The target was a NIPSNAP domain-containing protein from Actinomycetota.

Target sequence: MRFELRTYDIIAGGMQDWLTLFAGKVVPMHEKFGMPVRAAWVDEGRSQFIWVREFIGSGTLAEQEARYRASPERAEVIGDEPRKFILNMQVQVVAKAFPG

Starting minibinder sequence: GLIPLSAFQDGSGARALLVYLIELFGEDPEVAHQYLLDSAEEVGEERFERPLRGALEVLADERDPEVREALRRRGTSAARARGFIEAQVNPRD

Backbone model:
């Protein structure tokens, strides 16, 4: 059972556009690749975006991410657009603390 | 000072690039971000990513005294510097 907690610093003034890109393109693409988004939040100051994805596909986390990253479909639909918004990112591999 | 775009072209300057980015990000993170966006556009993805991956490897060593001094001077950490660089080269979604 494999999850990533991801924390992004978003450039000033970019959060709304990032949320639009995330909900409209990133979430559906993650679902398609067996890496569903499980939760997402914005902090009180609206400068950080926090989210969790699960890896439910075959292979290691690295293998699943590599298939996603190399996908021509992801490149065509999303491309390099996230780079425009994300100032910094932190990633932690995590597991559920509780059953369910 | 500015590091020439040649740092993105041959990778020999990965440590110098890393130190420069630590200093620039510490001074003004959004300026550092724009510098990297501009660099990616100028040199193309492959030439942009290679030196940044080299910088990540230098950062992972944690023994480089110039890198350690830059981190200390800016009151930051290897983890923060990694997060800034990875946002530019790894899957950002």
């Amino acid at each position: 059972m494999r999850f990533e907690l991801r924390t992004y610093d978003i450039i000033a003034g970019g959060m709304q556009d990032w949320l639009t890109l995330f909900a409209g393109k990133v979430v559906p693409m993650h679902e398609k690749f067996g890496m569903p988004v499980r939760a997402a939040w914005v902090d009180e100051g609206r400068s950080q975006f926090i989210w969790v994805r699960e890896f439910i596909g075959s292979g290691t986390l690295a293998e699943q991410e590599a298939r996603y990253r190399a996908s021509p479909e992801r490149a065509e639909v999303i491309g390099d657009e996230p780079r425009k918004f994300i100032l910094n990112m932190q990633v932690q591999v995590v597991a559920k603390a509780f059953p369910g | 000072g500015l590091i020439p775009l040649s740092a993105f072209q041959d990778g020999s300057g990965a440590r110098a690039l890393l130190v420069y980015l630590i200093e620039l990000f510490g001074e003004d993170p959004e300026v550092a971000h724009q510098y990297l966006l501009d660099s990616a556009e100028e040199v193309g993805e492959e030439r942009f990513e290679r030196p940044l991956r080299g910088a990540l490897e230098v950062l992972a060593d944690e023994r480089d005294p110039e890198v350690r001094e830059a981190l200390r001077r800016r009151g930051t950490s290897a983890a923060r510097a990694r997060g800034f660089i990875e946002a530019q080269v790894n899957p950002r979604d």

All structures and effects described here were derived by comparing computational predictions, and none was measured.

The first candidate changed binder Ala79 to Ser in helix 6 and Asn90 to Met in the C-terminal loop. Ala79 had no consistent target contact, and Asn90 only grazed target Met89. Predicted affinity increased, and this candidate became the parent sequence. Ser79 hydrogen-bonded to target Gln90 through both backbone and side chain, while Met90 packed against target Met89. Either gain could have been responsible.

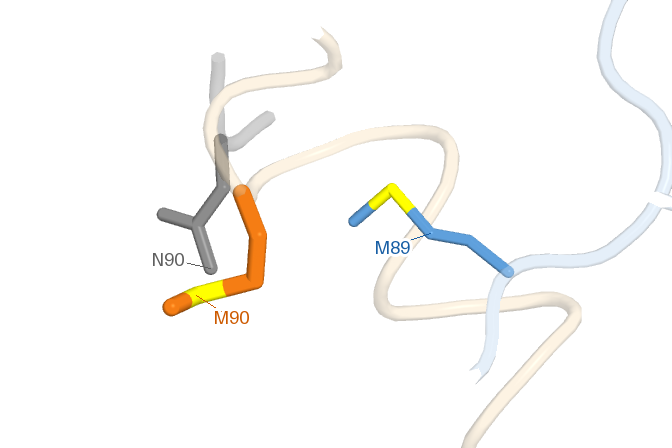
Binder Asn90 to Met beside target Met89, with the old side chain in gray, the new one in orange and the target in blue. Throughout, dashed lines are the polar contacts of just the one model drawn; only those that persist from model to model count as bonds in the text.

The next candidate combined His33 to Phe in helix 3 with Asp93 to Gln at the C-terminus. His33 had contacted target Ile11, Lys84 and Leu87 and hydrogen-bonded to the Arg83 backbone; Asp93 had bonded to target Arg53, Tyr68 and Arg74. Predicted affinity decreased sharply. The binder adopted a different pose, in which neither new residue kept a stable contact. Lost polar anchoring at either site may have caused the shift.

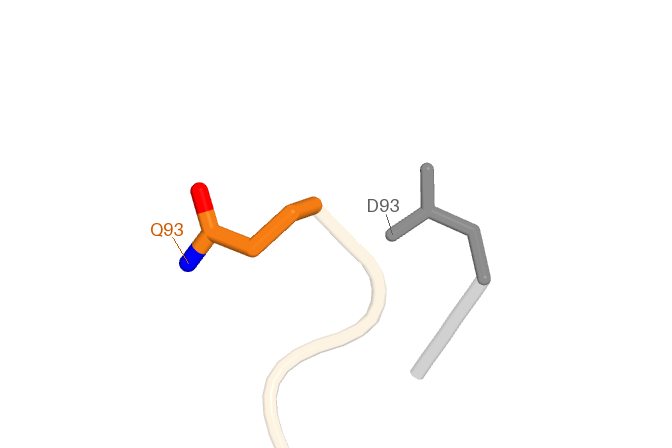
Binder Asp93 to Gln, with the parent superimposed on the candidate and no target residues drawn.

Glu30 to Tyr and Leu37 to Pro were introduced together in helix 3. Glu30 had rested against target Ile11 and hydrogen-bonded to the Ala12 backbone, while Leu37 had packed against target Arg83 and Lys84. A large decrease in predicted affinity followed. The binder could not be placed reliably, possibly because proline disrupted the helix.

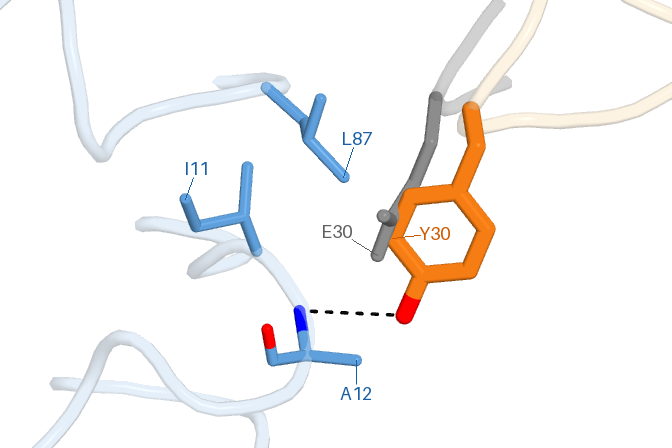
Binder Glu30 to Tyr, with target Ile11, Ala12 and Leu87.

Leu37 to Phe alone enlarged the side chain lying against target Arg83 and Lys84. Predicted affinity fell steeply. Phe37 touched the same residues, but binder Gln88 and Pro91 lost their packing against target Arg83 and Glu65, respectively. The rigid ring may have fitted these long side chains less well than leucine and displaced other contacts.

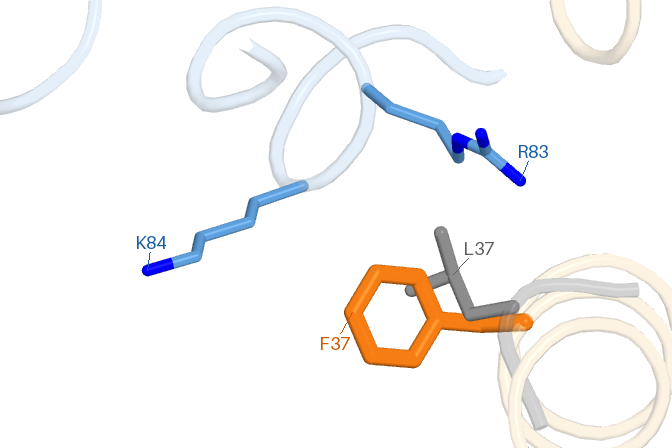
Binder Leu37 to Phe, with target Arg83 and Lys84.

Arg92 to Asp reversed a charge in the C-terminal loop. Arg92 had bonded to target Tyr8 and Asp80 and packed against Pro82, Ile86 and the similarly charged Arg83. Predicted affinity increased, and the mutation was carried forward. Asp92 formed salt bridges with target Arg6 and Arg69 and a backbone hydrogen bond to Arg53, while binder Gln88 and Pro91 gained hydrogen bonds. An acid probably suited this arginine cluster, despite the nearby target Glu65.

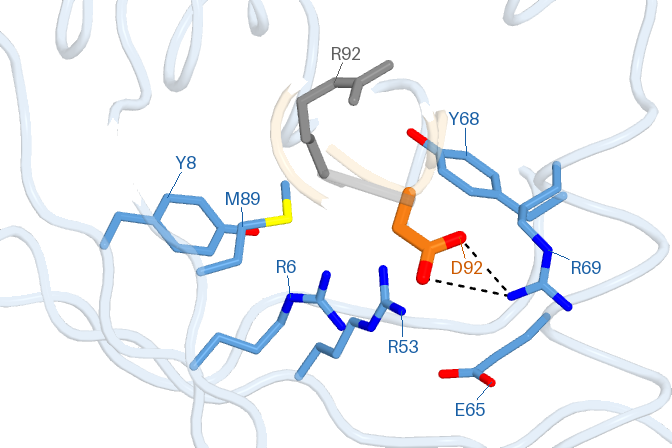
Binder Arg92 to Asp, with target residues including Arg6, Arg53, Glu65 and Arg69.

On the new parent sequence, Glu30 to Gln neutralized the residue contacting target Ile11 and Ala12. Predicted affinity was essentially unchanged, and the mutation was not kept. Gln30 only brushed those residues and target Leu87, suggesting that the original contacts contributed little.

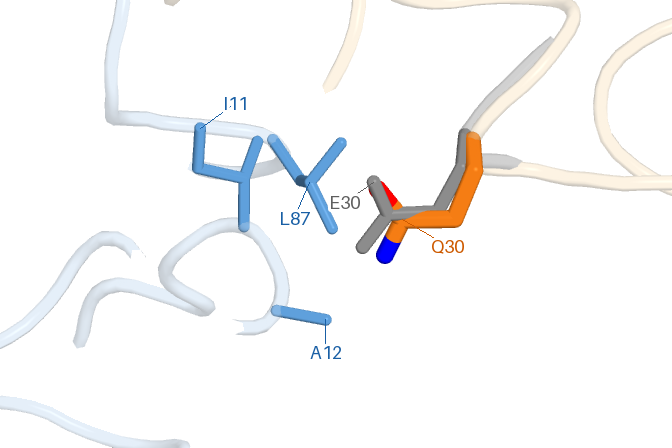
Binder Glu30 to Gln near target Ile11, Ala12 and Leu87.

Leu37 to Phe was then paired with Ser79 to Glu. Leu37 had lain against target Arg83 and Lys84, and Ser79 had bonded to target Gln90. The pair decreased predicted affinity. Phe37 retained only the Lys84 contact, and Glu79 bonded to Gln90 through its backbone alone. Because Phe37 had already been unfavorable by itself, the role of Glu79 remained uncertain.

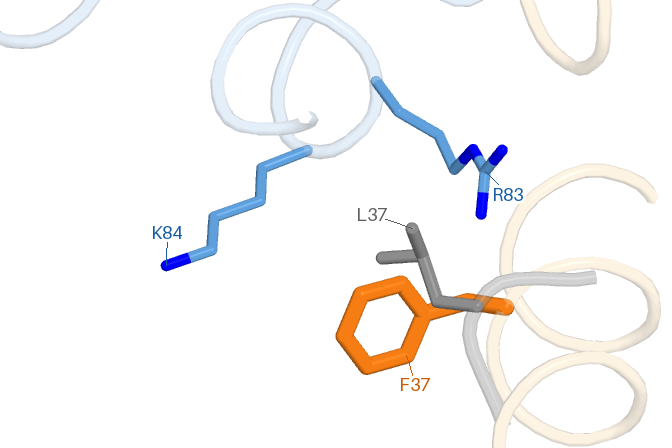
Binder Leu37 to Phe beside target Arg83 and Lys84.

Asp93 to Gln was next examined alone. Asp93 had formed a salt bridge with target Arg74, hydrogen-bonded to Tyr8 and Tyr68, and touched Val26 and Ile78. Predicted affinity held steady, and the parent sequence was retained. Gln93 lost the salt bridge but packed against target Tyr8, Trp18, Pro82 and Ile86, and binder Asp92 gained a salt bridge to target Arg53, apparently compensating. This tolerance implicated His33 to Phe in the earlier change of pose, although the parent sequence had since changed.

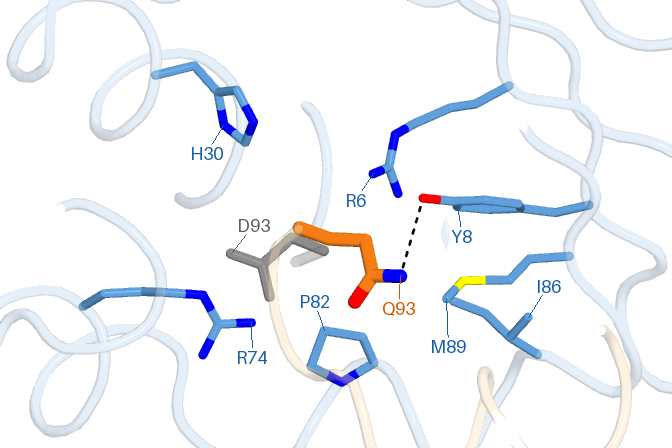
Binder Asp93 to Gln, with target residues including Tyr8, Arg74, Pro82 and Ile86.

Another candidate carried Gly83 to Tyr in helix 6 and Met90 to Phe. Gly83 had shared a backbone-to-backbone hydrogen bond with target Met89, and Met90 by now rested on target Arg69. Predicted affinity decreased markedly. Phe90 preserved the Arg69 contact, whereas Tyr83 packed against target Met89 and Val91 without the backbone bond. Binder Ser79 also lost its bonds to target Gln90, so the tyrosine ring probably pushed helix 6 away from this target strand.

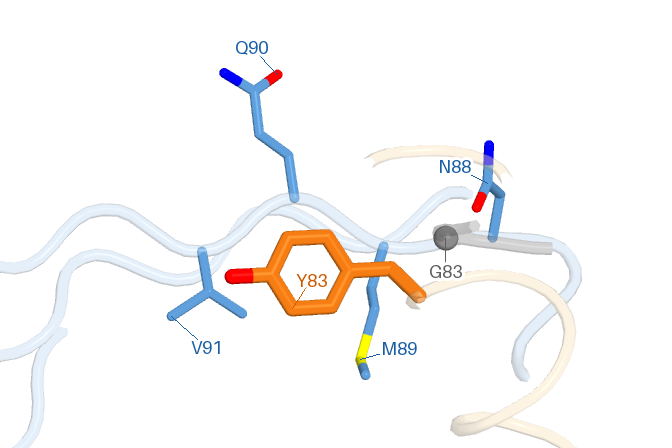
Binder Gly83 to Tyr, with target Asn88, Met89, Gln90 and Val91.

Glu30 to Tyr was combined with Arg80 to Leu in helix 6. Glu30 had contacted target Ile11 and Ala12; Arg80 had made a salt bridge to target Asp9 and a backbone hydrogen bond to Asn88. There was no appreciable change in predicted affinity, and neither mutation was adopted. Tyr30 kept the glutamate's contacts and added target Leu87, while Leu80 kept only the backbone bond. The Asp9 salt bridge was presumably dispensable or offset by gains elsewhere. Tolerance of Tyr30 also pointed to Pro37 as the earlier liability.

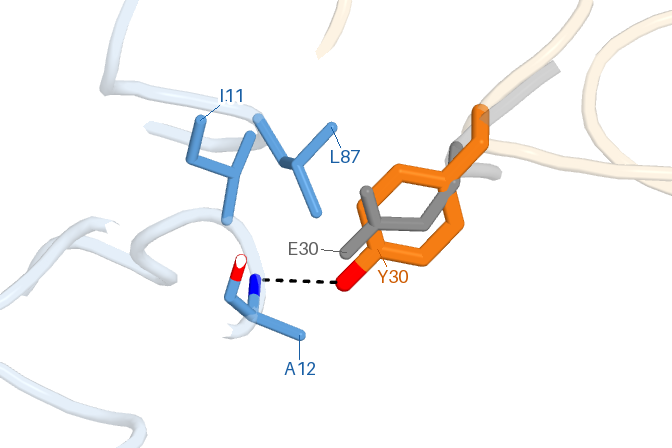
Binder Glu30 to Tyr beside target Ile11, Ala12 and Leu87.

Ala40 to Arg in helix 3 accompanied Asp93 to Val. Ala40 had scarcely reached target Arg83, whereas Asp93 had bonded to target Tyr8, Tyr68 and Arg74. Predicted affinity stayed about level, leaving the parent sequence in place. Arg40 formed a salt bridge with target Asp80 but approached the positive Arg83. Val93 exchanged the Arg74 salt bridge for packing against target Tyr8, Trp18, Val26, Trp51 and Pro82. Gains and losses may have balanced.

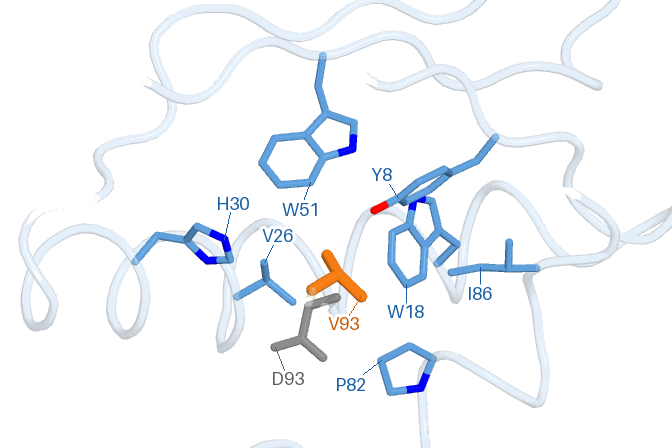
Binder Asp93 to Val, with target residues including Tyr8, Trp18, Val26 and Trp51.

Phe48 to Val shortened a helix 4 side chain that had leaned on target Arg83. Predicted affinity remained similar, and Phe48 was retained. Val48 made no persistent target contact, which suggested that the aromatic packing was peripheral.

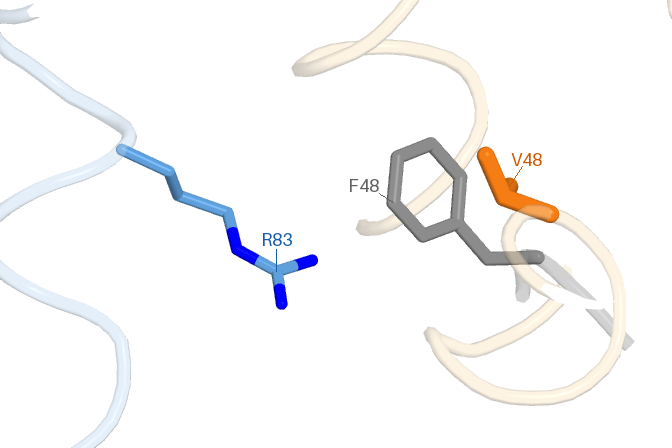
Binder Phe48 to Val, with target Arg83.

The following candidate changed Pro29 to Ala in helix 3 and Ser79 to Pro. Pro29 had lightly touched target Leu87, and Ser79 had hydrogen-bonded to target Gln90. These mutations left predicted affinity about the same and were set aside. Ala29 remained marginal, and Pro79 preserved the backbone bond to Gln90, so the serine hydroxyl appeared nonessential.

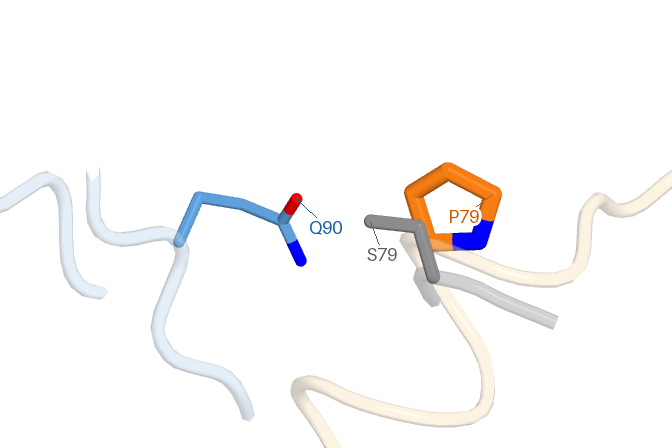
Binder Ser79 to Pro beside target Gln90.

Gln9 to Ala in helix 1 was paired with Phe25 to Tyr in helix 2. Gln9 had no regular target contact, and Phe25 had only skimmed target Leu87 and Asn88. An increase in predicted affinity made this candidate the parent sequence. Tyr25 hydrogen-bonded to target Asn88, against which binder Arg80 now also packed. Since Ala9 still made no steady contact, the added hydroxyl was the likelier cause, although it was not tested alone.

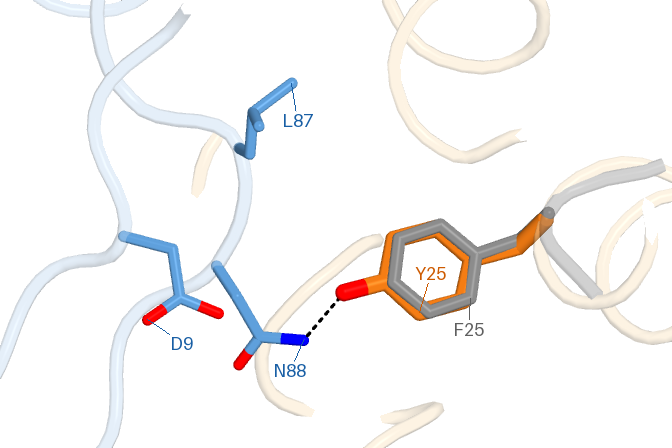
Binder Phe25 to Tyr, with target Asp9, Leu87 and Asn88.

Arg80 to Glu and Ala87 to Arg both altered helix 6. Arg80 had engaged target Asp9 and Asn88, and Ala87 had sat against target Ile86. Predicted affinity dropped substantially. Glu80 kept only its backbone bond to Asn88, while Arg87 spread over target Arg83, Ile86 and Met89. Binder Gly83 and Gln88 lost hydrogen bonds to the target backbone. Crowding by Arg87, an acid facing target Asp9, or both could explain the decrease.

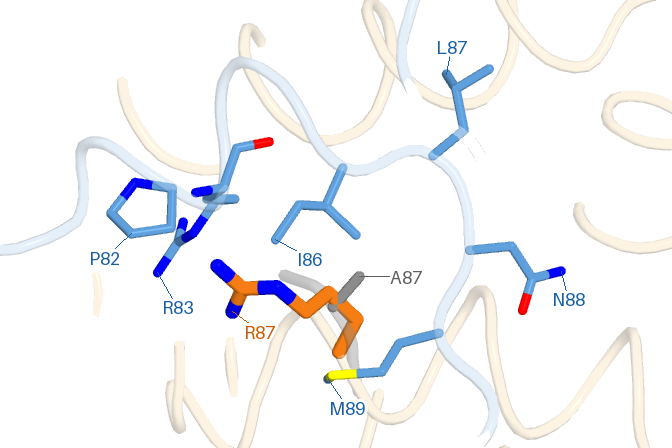
Binder Ala87 to Arg, with target residues including Arg83, Ile86 and Met89.

Tyr25 to His was tested with Gly83 to Ala. Tyr25 had hydrogen-bonded to target Asn88, and Gly83 to the backbone of target Met89. The result was a large decrease in predicted affinity. His25 hardly reached Asn88. Ala83 kept the backbone bond and packed against Asn88, but binder Ser79 lost its bonds to target Gln90, as it had with Tyr83. Even a methyl group may therefore have obstructed the helix, although the lost Tyr25 bond could also have contributed.

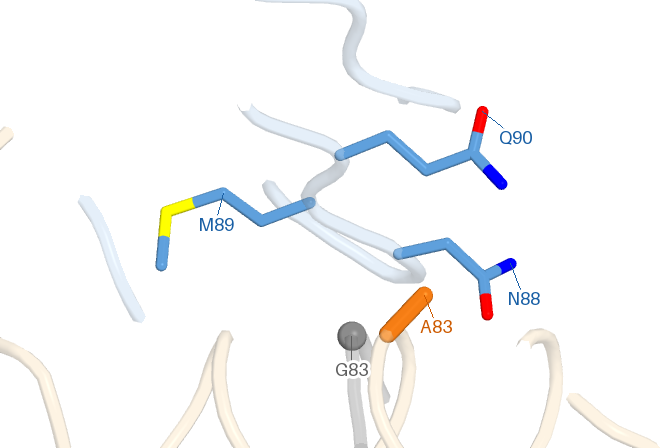
Binder Gly83 to Ala, with target Asn88, Met89 and Gln90.

The best design carried Gln9 to Ala, Phe25 to Tyr, Ala79 to Ser, Asn90 to Met and Arg92 to Asp. Its interface was modelled with confidence, and its predicted affinity was far higher than that of the starting minibinder.

Final sequence: GLIPLSAFADGSGARALLVYLIELYGEDPEVAHQYLLDSAEEVGEERFERPLRGALEVLADERDPEVREALRRRGTSASRARGFIEAQVMPDD

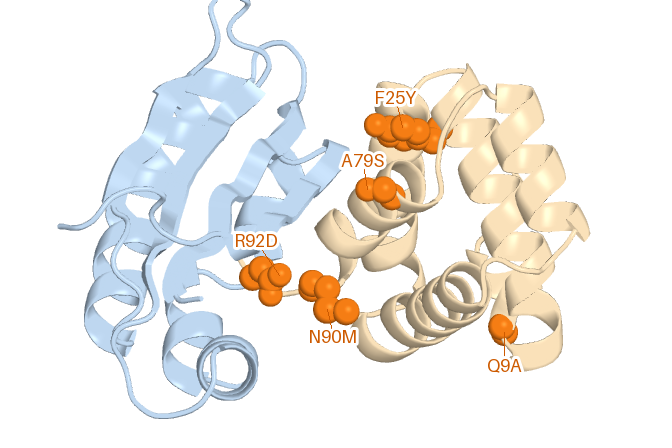
The final complex, with the target in pale blue, the binder in pale orange and side chains that differ from the start as orange spheres.

Overall, the predictions favored a binder whose helix 6 lay close against the target strand from Asn88 to Gln90, held by backbone hydrogen bonds from binder positions 79, 80 and 83. Small residues, Gly83 and Ala87, appeared to permit that approach, and binder Tyr25 added a hydrogen bond to the same strand. The clearest single gain came from an acid at binder position 92, facing target Arg6, Arg53 and Arg69. In helix 3, the predictions favored keeping the hydrogen-bonding His33 and the aliphatic Leu37 against target Arg83 and Lys84.

Binder positions 30 and 48 were permissive, and position 93 accepted Asp, Gln or, alongside Arg40, Val in a pocket offering both polar and hydrophobic partners. The predictions argued directly against Phe at binder position 37. On the weaker evidence of paired mutations, they also argued against Pro37, Phe33, and larger side chains at positions 83 and 87.